Scientist: This site poses a mixed chemical problem: a strand with backbone groups available for hydrogen bonding, flanked by helices and loops where greasy side chains lie among charged ones. The target is a CDI immunity protein domain-containing protein from Enterococcus, and the binder is a 94-residue minibinder.

Target sequence: MYKILYKDFLADASLSVDYNIGYDYLTFYNKSYGNVDYIQCTDHIYLIVDLDESSILGAKVMGLINYFSLDELDELEYPVVAESIKTLYTRIKNTPYSEE

Starting binder: MREKVEEILKKHGGRLISFEKEFNEDYDRYEYDIVFMAKDPDASDSDSEENYVEGTAEVRKSPDSLSISFDTPAAQALPPEAKLDLFFAFLAAN

This is the structural model for those sequences.
């Protein structure tokens, strides 16, 4: 099991957020100086982990708008990560893109 | 865009210092370097200049991707809503 170092990933540390519109991939994580890996934990969710500290840095969600469902968060064993995904999903889904 | 960023920072008690935008031909993306003052959450007095910290944000925007990264002072000083407001201002813009 991986350690949670942050009470709120969106509030605590050097946050990076990336959303790829073409692939519909959301990635958010805090900076790490160690070896990093992506561990699939549900159909669409990968945990981003620091292998040297055995800690969670963030997550990647594939198909955020088109395939992922909020019900999938119930399968995630890390509530802090689930809440961060829910917050970003809600904001991205409700963000109107401006002119084409 | 500078005006939107300045408005967001002011809403959250900060102020804009500099806003630089460049196009990176090697990565086919715009790169923004934003320097600002934000209120230190550890400070007890809200209005003194000593209660502010200088922070930076880097934005990378291409036609199909957006990322924002904050340095440690900015990440600690800005509330989550401010960081998200900045991200989504760039996501919504064109």

How do the two meet?

Colleague: Nothing here is assayed; structures and effects on binding are all a model's predictions. The binder's fourth strand pairs with the target's strand, with binder Leu66, Ile68 and Phe70 making backbone hydrogen bonds to target Tyr19, Val17 and Leu15. The binder's second helix lies against target Leu10, Ala11, Val17, Arg91, Ile92 and Tyr97. Each candidate is compared with the parent sequence, the best design so far.

Scientist: What comes of D64N/A75V, both in binder loops?

Colleague: It is superior by the score and becomes the parent sequence. Asn64 drops the aspartate's charge while keeping its backbone hydrogen bond with target Ile21. Val75 gives up the alanine's contact with target Ala13, but binder Thr72 gains a backbone bond to that residue. Extended strand pairing may be the benefit, though neither edit can be credited alone.

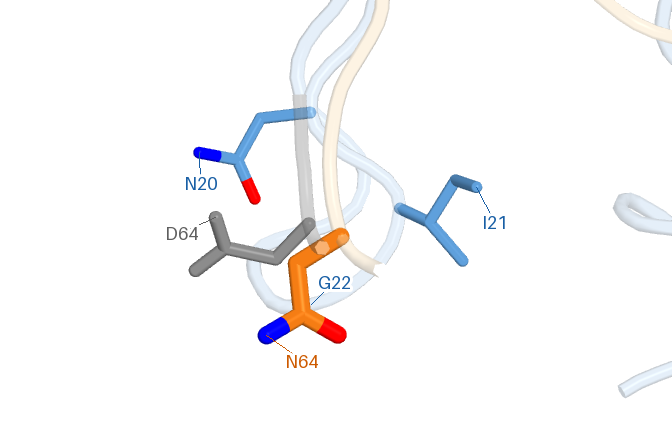
D64N near target Asn20, Ile21 and Gly22, with the old side chain gray, the new one orange and the target's residues blue. Each close-up shows one of several predicted models, with close polar atoms joined by dashes; some don't hold up in repeat predictions, and the text doesn't count them.

Scientist: And T72I/P73S, in the loop after the pairing strand?

Colleague: That candidate is inferior by the score. Thr72 hydrogen-bonds to target Ala13 and rests against it, whereas Ile72 only grazes it. Ser73 also loses the proline's faint contact there. The loop seems to loosen its hold, and either edit could be responsible.

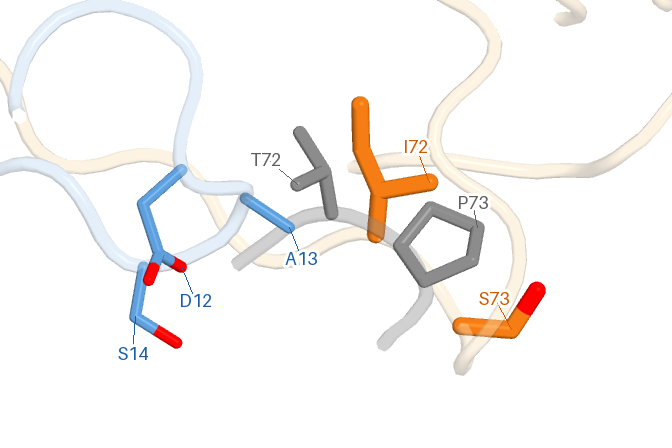
T72I/P73S beside target Asp12, Ala13 and Ser14.

Scientist: Within the strand itself, how does I68L/S69E fare?

Colleague: By the score it is far inferior. In the parent sequence, Ile68 pairs with target Val17 and Ser69 hydrogen-bonds to target Ser16. With a differently branched side chain and a longer, charged one, the binder cannot be placed reliably, so there are no new contacts to interpret.

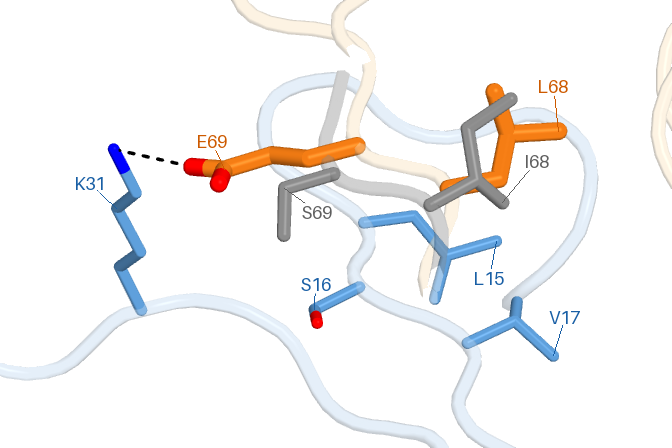
I68L/S69E with target Leu15, Ser16, Val17 and Lys31.

Scientist: What about I68Y/F87V, spanning the strand and the second helix?

Colleague: It is far inferior by the score. Both original residues meet target Val17, Ile68 through its backbone and Phe87 through packing. Enlarging one and shrinking the other may spoil that fit, but no dependable arrangement emerges to confirm it.

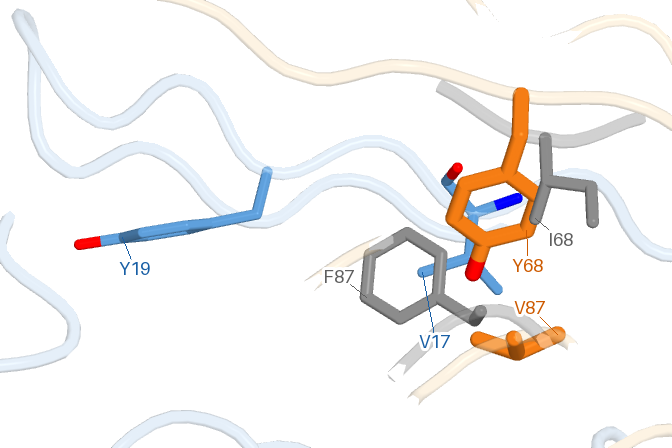
I68Y/F87V with target Val17 and Tyr19.

Scientist: What does T72I do by itself?

Colleague: It is about level by the score, so the parent sequence stays. Ile72 keeps the backbone-to-backbone bond with target Ala13 while losing threonine's other contacts there. The hydroxyl therefore looks dispensable, and the earlier setback probably comes from P73S or the combination.

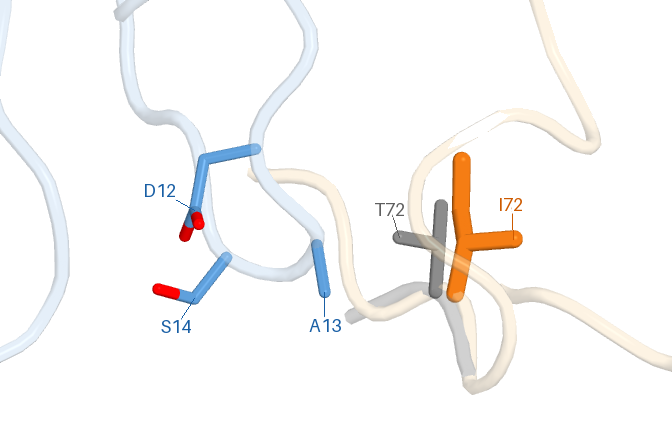
T72I beside target Asp12, Ala13 and Ser14.

Scientist: How does I68W/T72V compare?

Colleague: This pair is inferior by the score. Trp68 keeps the backbone bond with target Val17 and adds packing against it, and binder Leu84 gains a backbone hydrogen bond to target Arg91. However, Val72 touches target Ala13 without hydrogen bonding, and binder Ser69 likewise trades its bond to target Ser16 for simple contact. The added bulk apparently fails to repay the bonds lost along the strand.

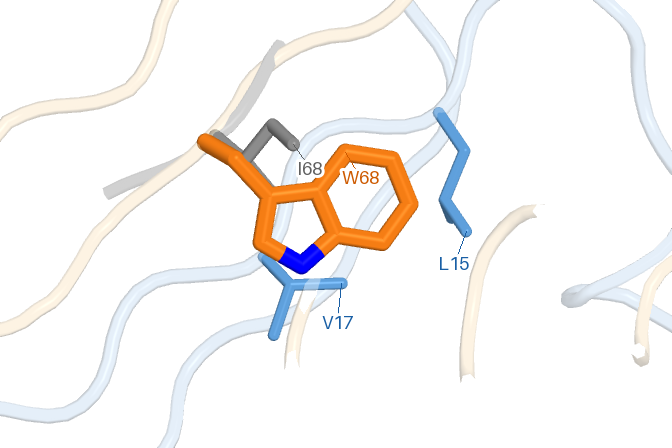
I68W with target Leu15 and Val17.

Scientist: What happens with S67V, also in the pairing strand?

Colleague: The candidate is far inferior by the score. Ser67 sits against target Asp18, and with valine the predicted placement becomes uncertain. Valine generally suits strands, so I suspect the neighbor matters more: a small hydroxyl group is better company for a carboxylate than a branched hydrocarbon.

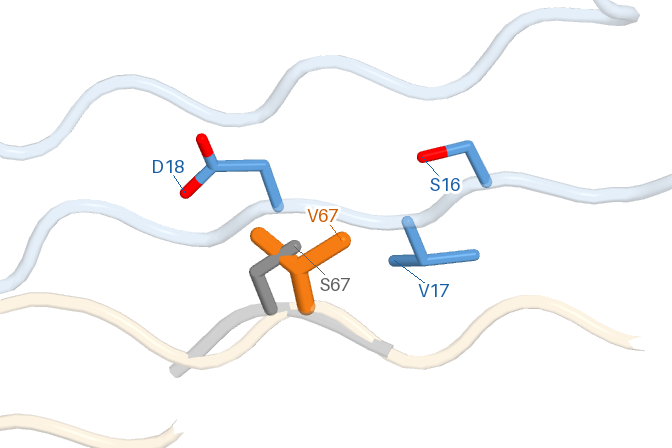
S67V near target Ser16, Val17 and Asp18.

Scientist: And P73F/F87L, in the loop and helix?

Colleague: Far inferior by the score. Pro73 originally brushes target Ala13 and Phe87 presses against target Val17, but the edited binder has no trustworthy docking arrangement. Losing the proline's rigidity or the aromatic ring at 87 could each contribute.

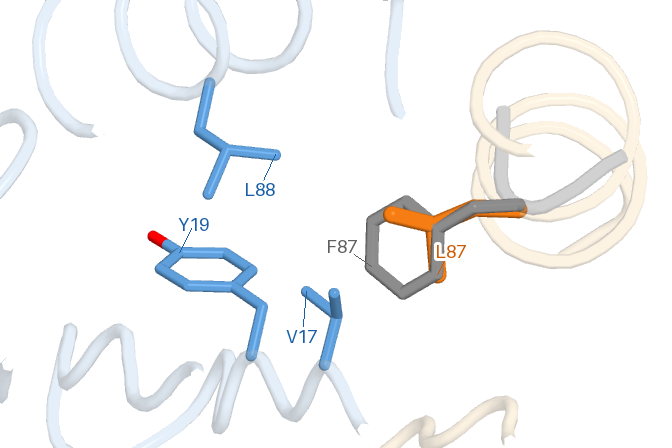
F87L with target Val17, Tyr19 and Leu88.

Scientist: What is the effect of A74W, in that same loop?

Colleague: The score is essentially unchanged, and the edit is not kept. Tryptophan, like alanine, only skims target Ala13. A large side chain presumably adds little when it finds no surface to bury against.

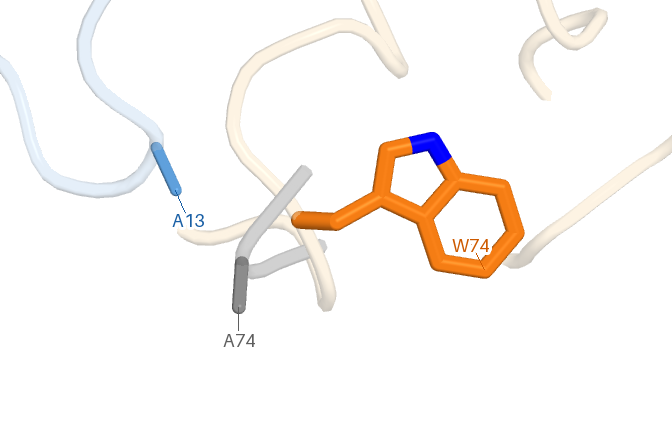
A74W beside target Ala13.

Scientist: How about D71G, at the end of the pairing strand?

Colleague: It is inferior by the score. Asp71 has only marginal contact with target Ala13, but glycine loses that, and neighboring binder Thr72 loses its backbone bond to Ala13. Glycine's flexibility may let the strand end fray, so a residue can matter while making little contact itself.

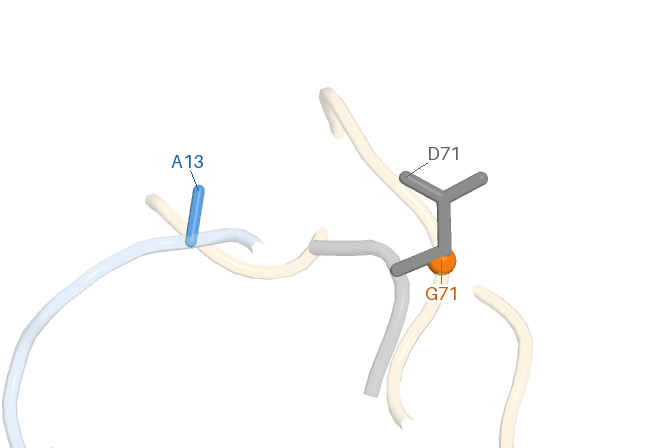
D71G beside target Ala13.

Scientist: Where does I68L land on its own?

Colleague: By the score, it is inferior. Leu68 retains the backbone bond with target Val17 and binder Ser69 gains packing against target Ser16, but binder Thr72 loses its backbone bond with target Ala13. Isoleucine branches close to the backbone and may hold the strand in shape better. The drop is smaller than with I68L/S69E, suggesting that the glutamate adds its own harm.

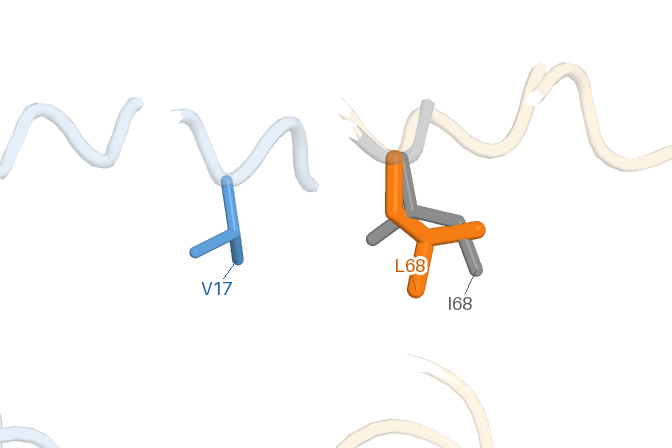
I68L next to target Val17.

Scientist: What do the second-helix edits K83N/A92V give?

Colleague: A candidate inferior by the score. Lys83 hydrogen-bonds to the backbone of target Asp12, while the shorter, neutral Asn83 bonds to that of Leu10. Ala92 lightly touches target Thr95 and Pro96, and Val92 only Thr95. Binder Asp71 gains a backbone bond with target Ala13, and binder Ser69 gains packing against target Ser16. Losing lysine's reach may outweigh those gains, but the edits are not separated.

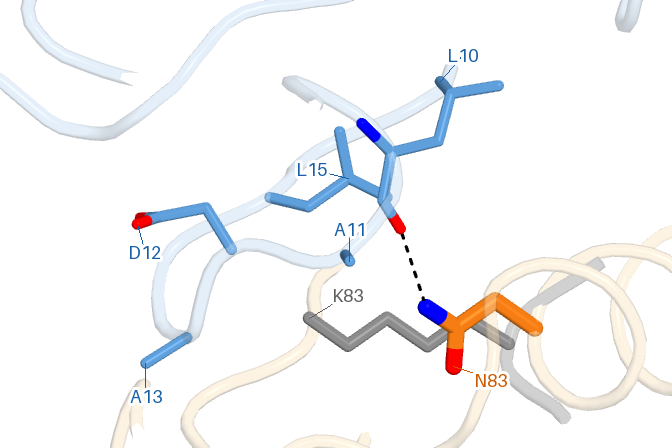
K83N with target Leu10, Ala11, Asp12, Ala13 and Leu15.

Scientist: And Q76G/P80A, where the loop leads into that helix?

Colleague: This one is superior by the score, and both edits join the parent sequence. Gly76 gives up most of the glutamine's contact with target Ala11, while Ala80 nestles against target Leu10 and Ala11 as proline does. The contacts do not explain the gain or show which edit supplies it.

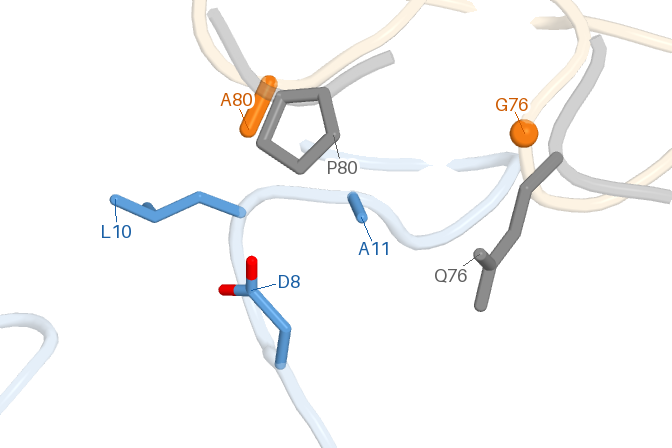
Q76G/P80A near target Asp8, Leu10 and Ala11.

Scientist: Back on the strand, how does F70Y do?

Colleague: It roughly ties by the score, so Phe70 stays. Tyr70 preserves the backbone bond with target Leu15 and adds packing there. Binder Phe87 gains contact with target Tyr19, while binder Leu84 loses contact with target Leu10. These shifts may simply cancel.

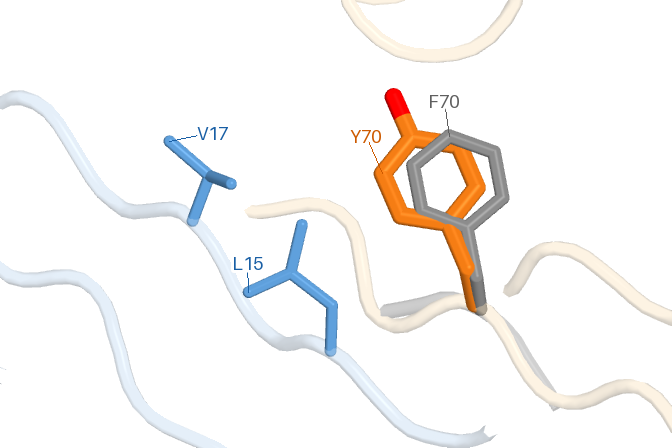
F70Y with target Leu15 and Val17.

Scientist: What about the combination F70Y/A80D?

Colleague: It is far inferior by the score. Tyr70 still pairs with target Leu15, and Asp80 still lies against target Leu10 and Ala11, but it brings a negative charge close to target Asp8. Since F70Y alone is neutral, A80D is the likely cause, plausibly through repulsion and the cost of holding a carboxylate against a nonpolar patch.

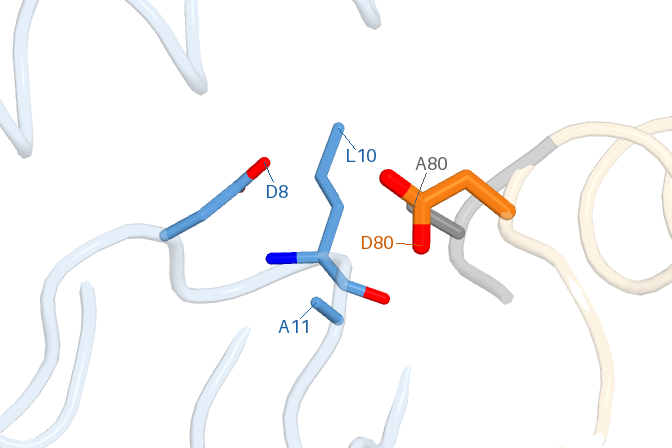
A80D near target Asp8, Leu10 and Ala11.

Scientist: And F70Y/F87V?

Colleague: Inferior by the score. Tyr70 keeps its bond to target Leu15 and adds packing, and binder Ser67 switches from packing to hydrogen bonding with target Asp18. Val87 still reaches target Val17, but offers less surface than phenylalanine. With F70Y neutral alone, the missing ring probably explains the loss, consistent with the other candidates that replace Phe87.

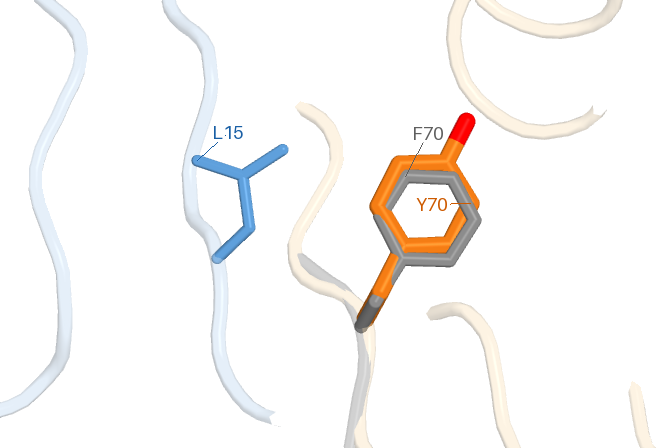
F70Y next to target Leu15.

Scientist: Farther along the helix, what does L91Y do?

Colleague: It is superior by the score and is carried forward. Leu91 makes only glancing contact with target Tyr19, Ile21 and Tyr97. Tyr91 settles against target Tyr19, Thr95, Pro96 and Tyr97 and forms a backbone bond with Ser98. Binder Lys61, in the third strand, now meets target Tyr97 and Glu99 and hydrogen-bonds to the Ser98 backbone. The larger ring appears to draw in the target's C-terminal tail, outweighing a lost salt bridge between binder Glu81 and target Arg91.

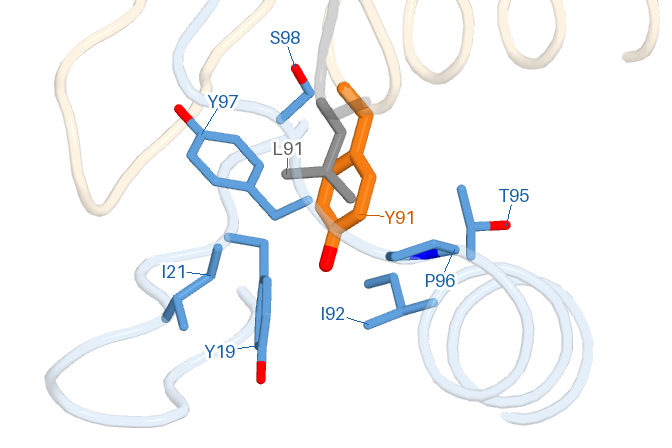
L91Y among target Tyr19, Ile21, Ile92, Thr95, Pro96, Tyr97 and Ser98.

Scientist: How does N64L/K83W, in a loop and the helix, turn out?

Colleague: By the score it is far inferior. In the parent sequence, Asn64 has a backbone bond with target Ile21, and Lys83 bonds to the backbone of target Ala11 and Asp12. With both made hydrophobic, no convincing complex is predicted. Tryptophan may be a poor substitute for lysine's flexible, charged reach, though Leu64 could contribute too.

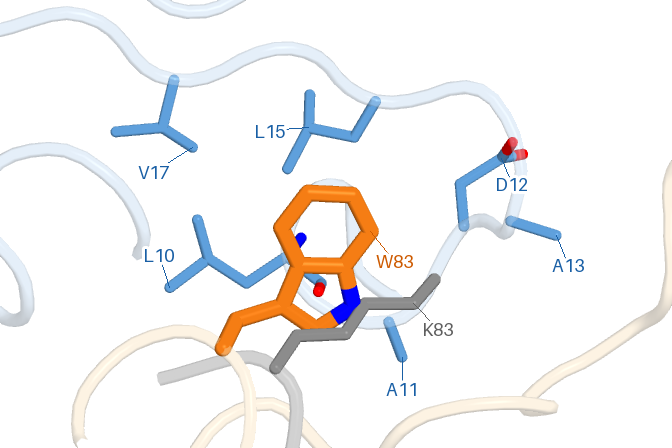
K83W with target Leu10, Ala11, Asp12, Ala13, Leu15 and Val17.

Scientist: And N64G/K83G, at the same positions?

Colleague: That is inferior by the score. Gly64 retains the backbone bond with target Ile21, whereas Gly83 loses the bonds to target Ala11 and Asp12 and has no lasting contact. This points toward the missing lysine, although glycine can also destabilize a helix, and neither edit is isolated.

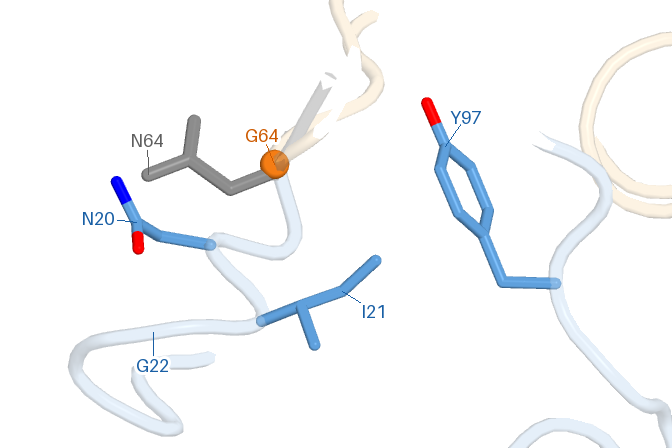
N64G near target Asn20, Ile21, Gly22 and Tyr97.

Scientist: Which design is best overall?

Colleague: The one carrying D64N/A75V/Q76G/P80A/L91Y. It is far superior to the start by the score, and its interface is predicted with confidence.

Final binder: MREKVEEILKKHGGRLISFEKEFNEDYDRYEYDIVFMAKDPDASDSDSEENYVEGTAEVRKSPNSLSISFDTPAVGALPAEAKLDLFFAFYAAN

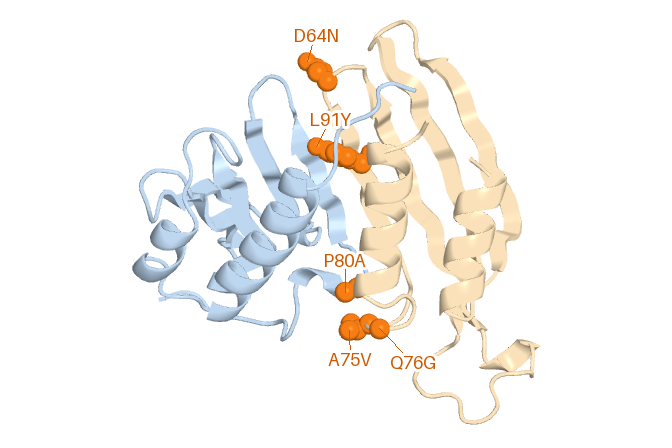
The whole final complex, with the target pale blue, the binder pale orange and side chains that differ from the start as orange spheres.

Scientist: So what does this target want from a binder?

Colleague: The predictions favor backbone pairing from binder positions 64, 66, 68, 70 and 72 to the target stretch running from Ile21 back to Ala13. Along the binder's strand they favor isoleucine at 68 and small polar serines at 67 and probably 69, facing target Asp18 and Ser16. Binder position 70 accepts phenylalanine or tyrosine, and 72 threonine or isoleucine.

On the binder's helix, they favor a small uncharged residue at 80 against target Leu10 and Ala11, phenylalanine at 87 over target Val17, and tyrosine at 91 against the target's tail. Lysine at 83, reaching the target's backbone, also looks preferred, though that rests on paired edits.

They argue against valine at binder position 67, leucine at 68, glycine at 71, a negative charge at 80 and a smaller side chain at 87, and suggest caution in replacing binder Pro73. Extra bulk is expected to help binding where it finds target surface to cover while leaving the strand pairing intact.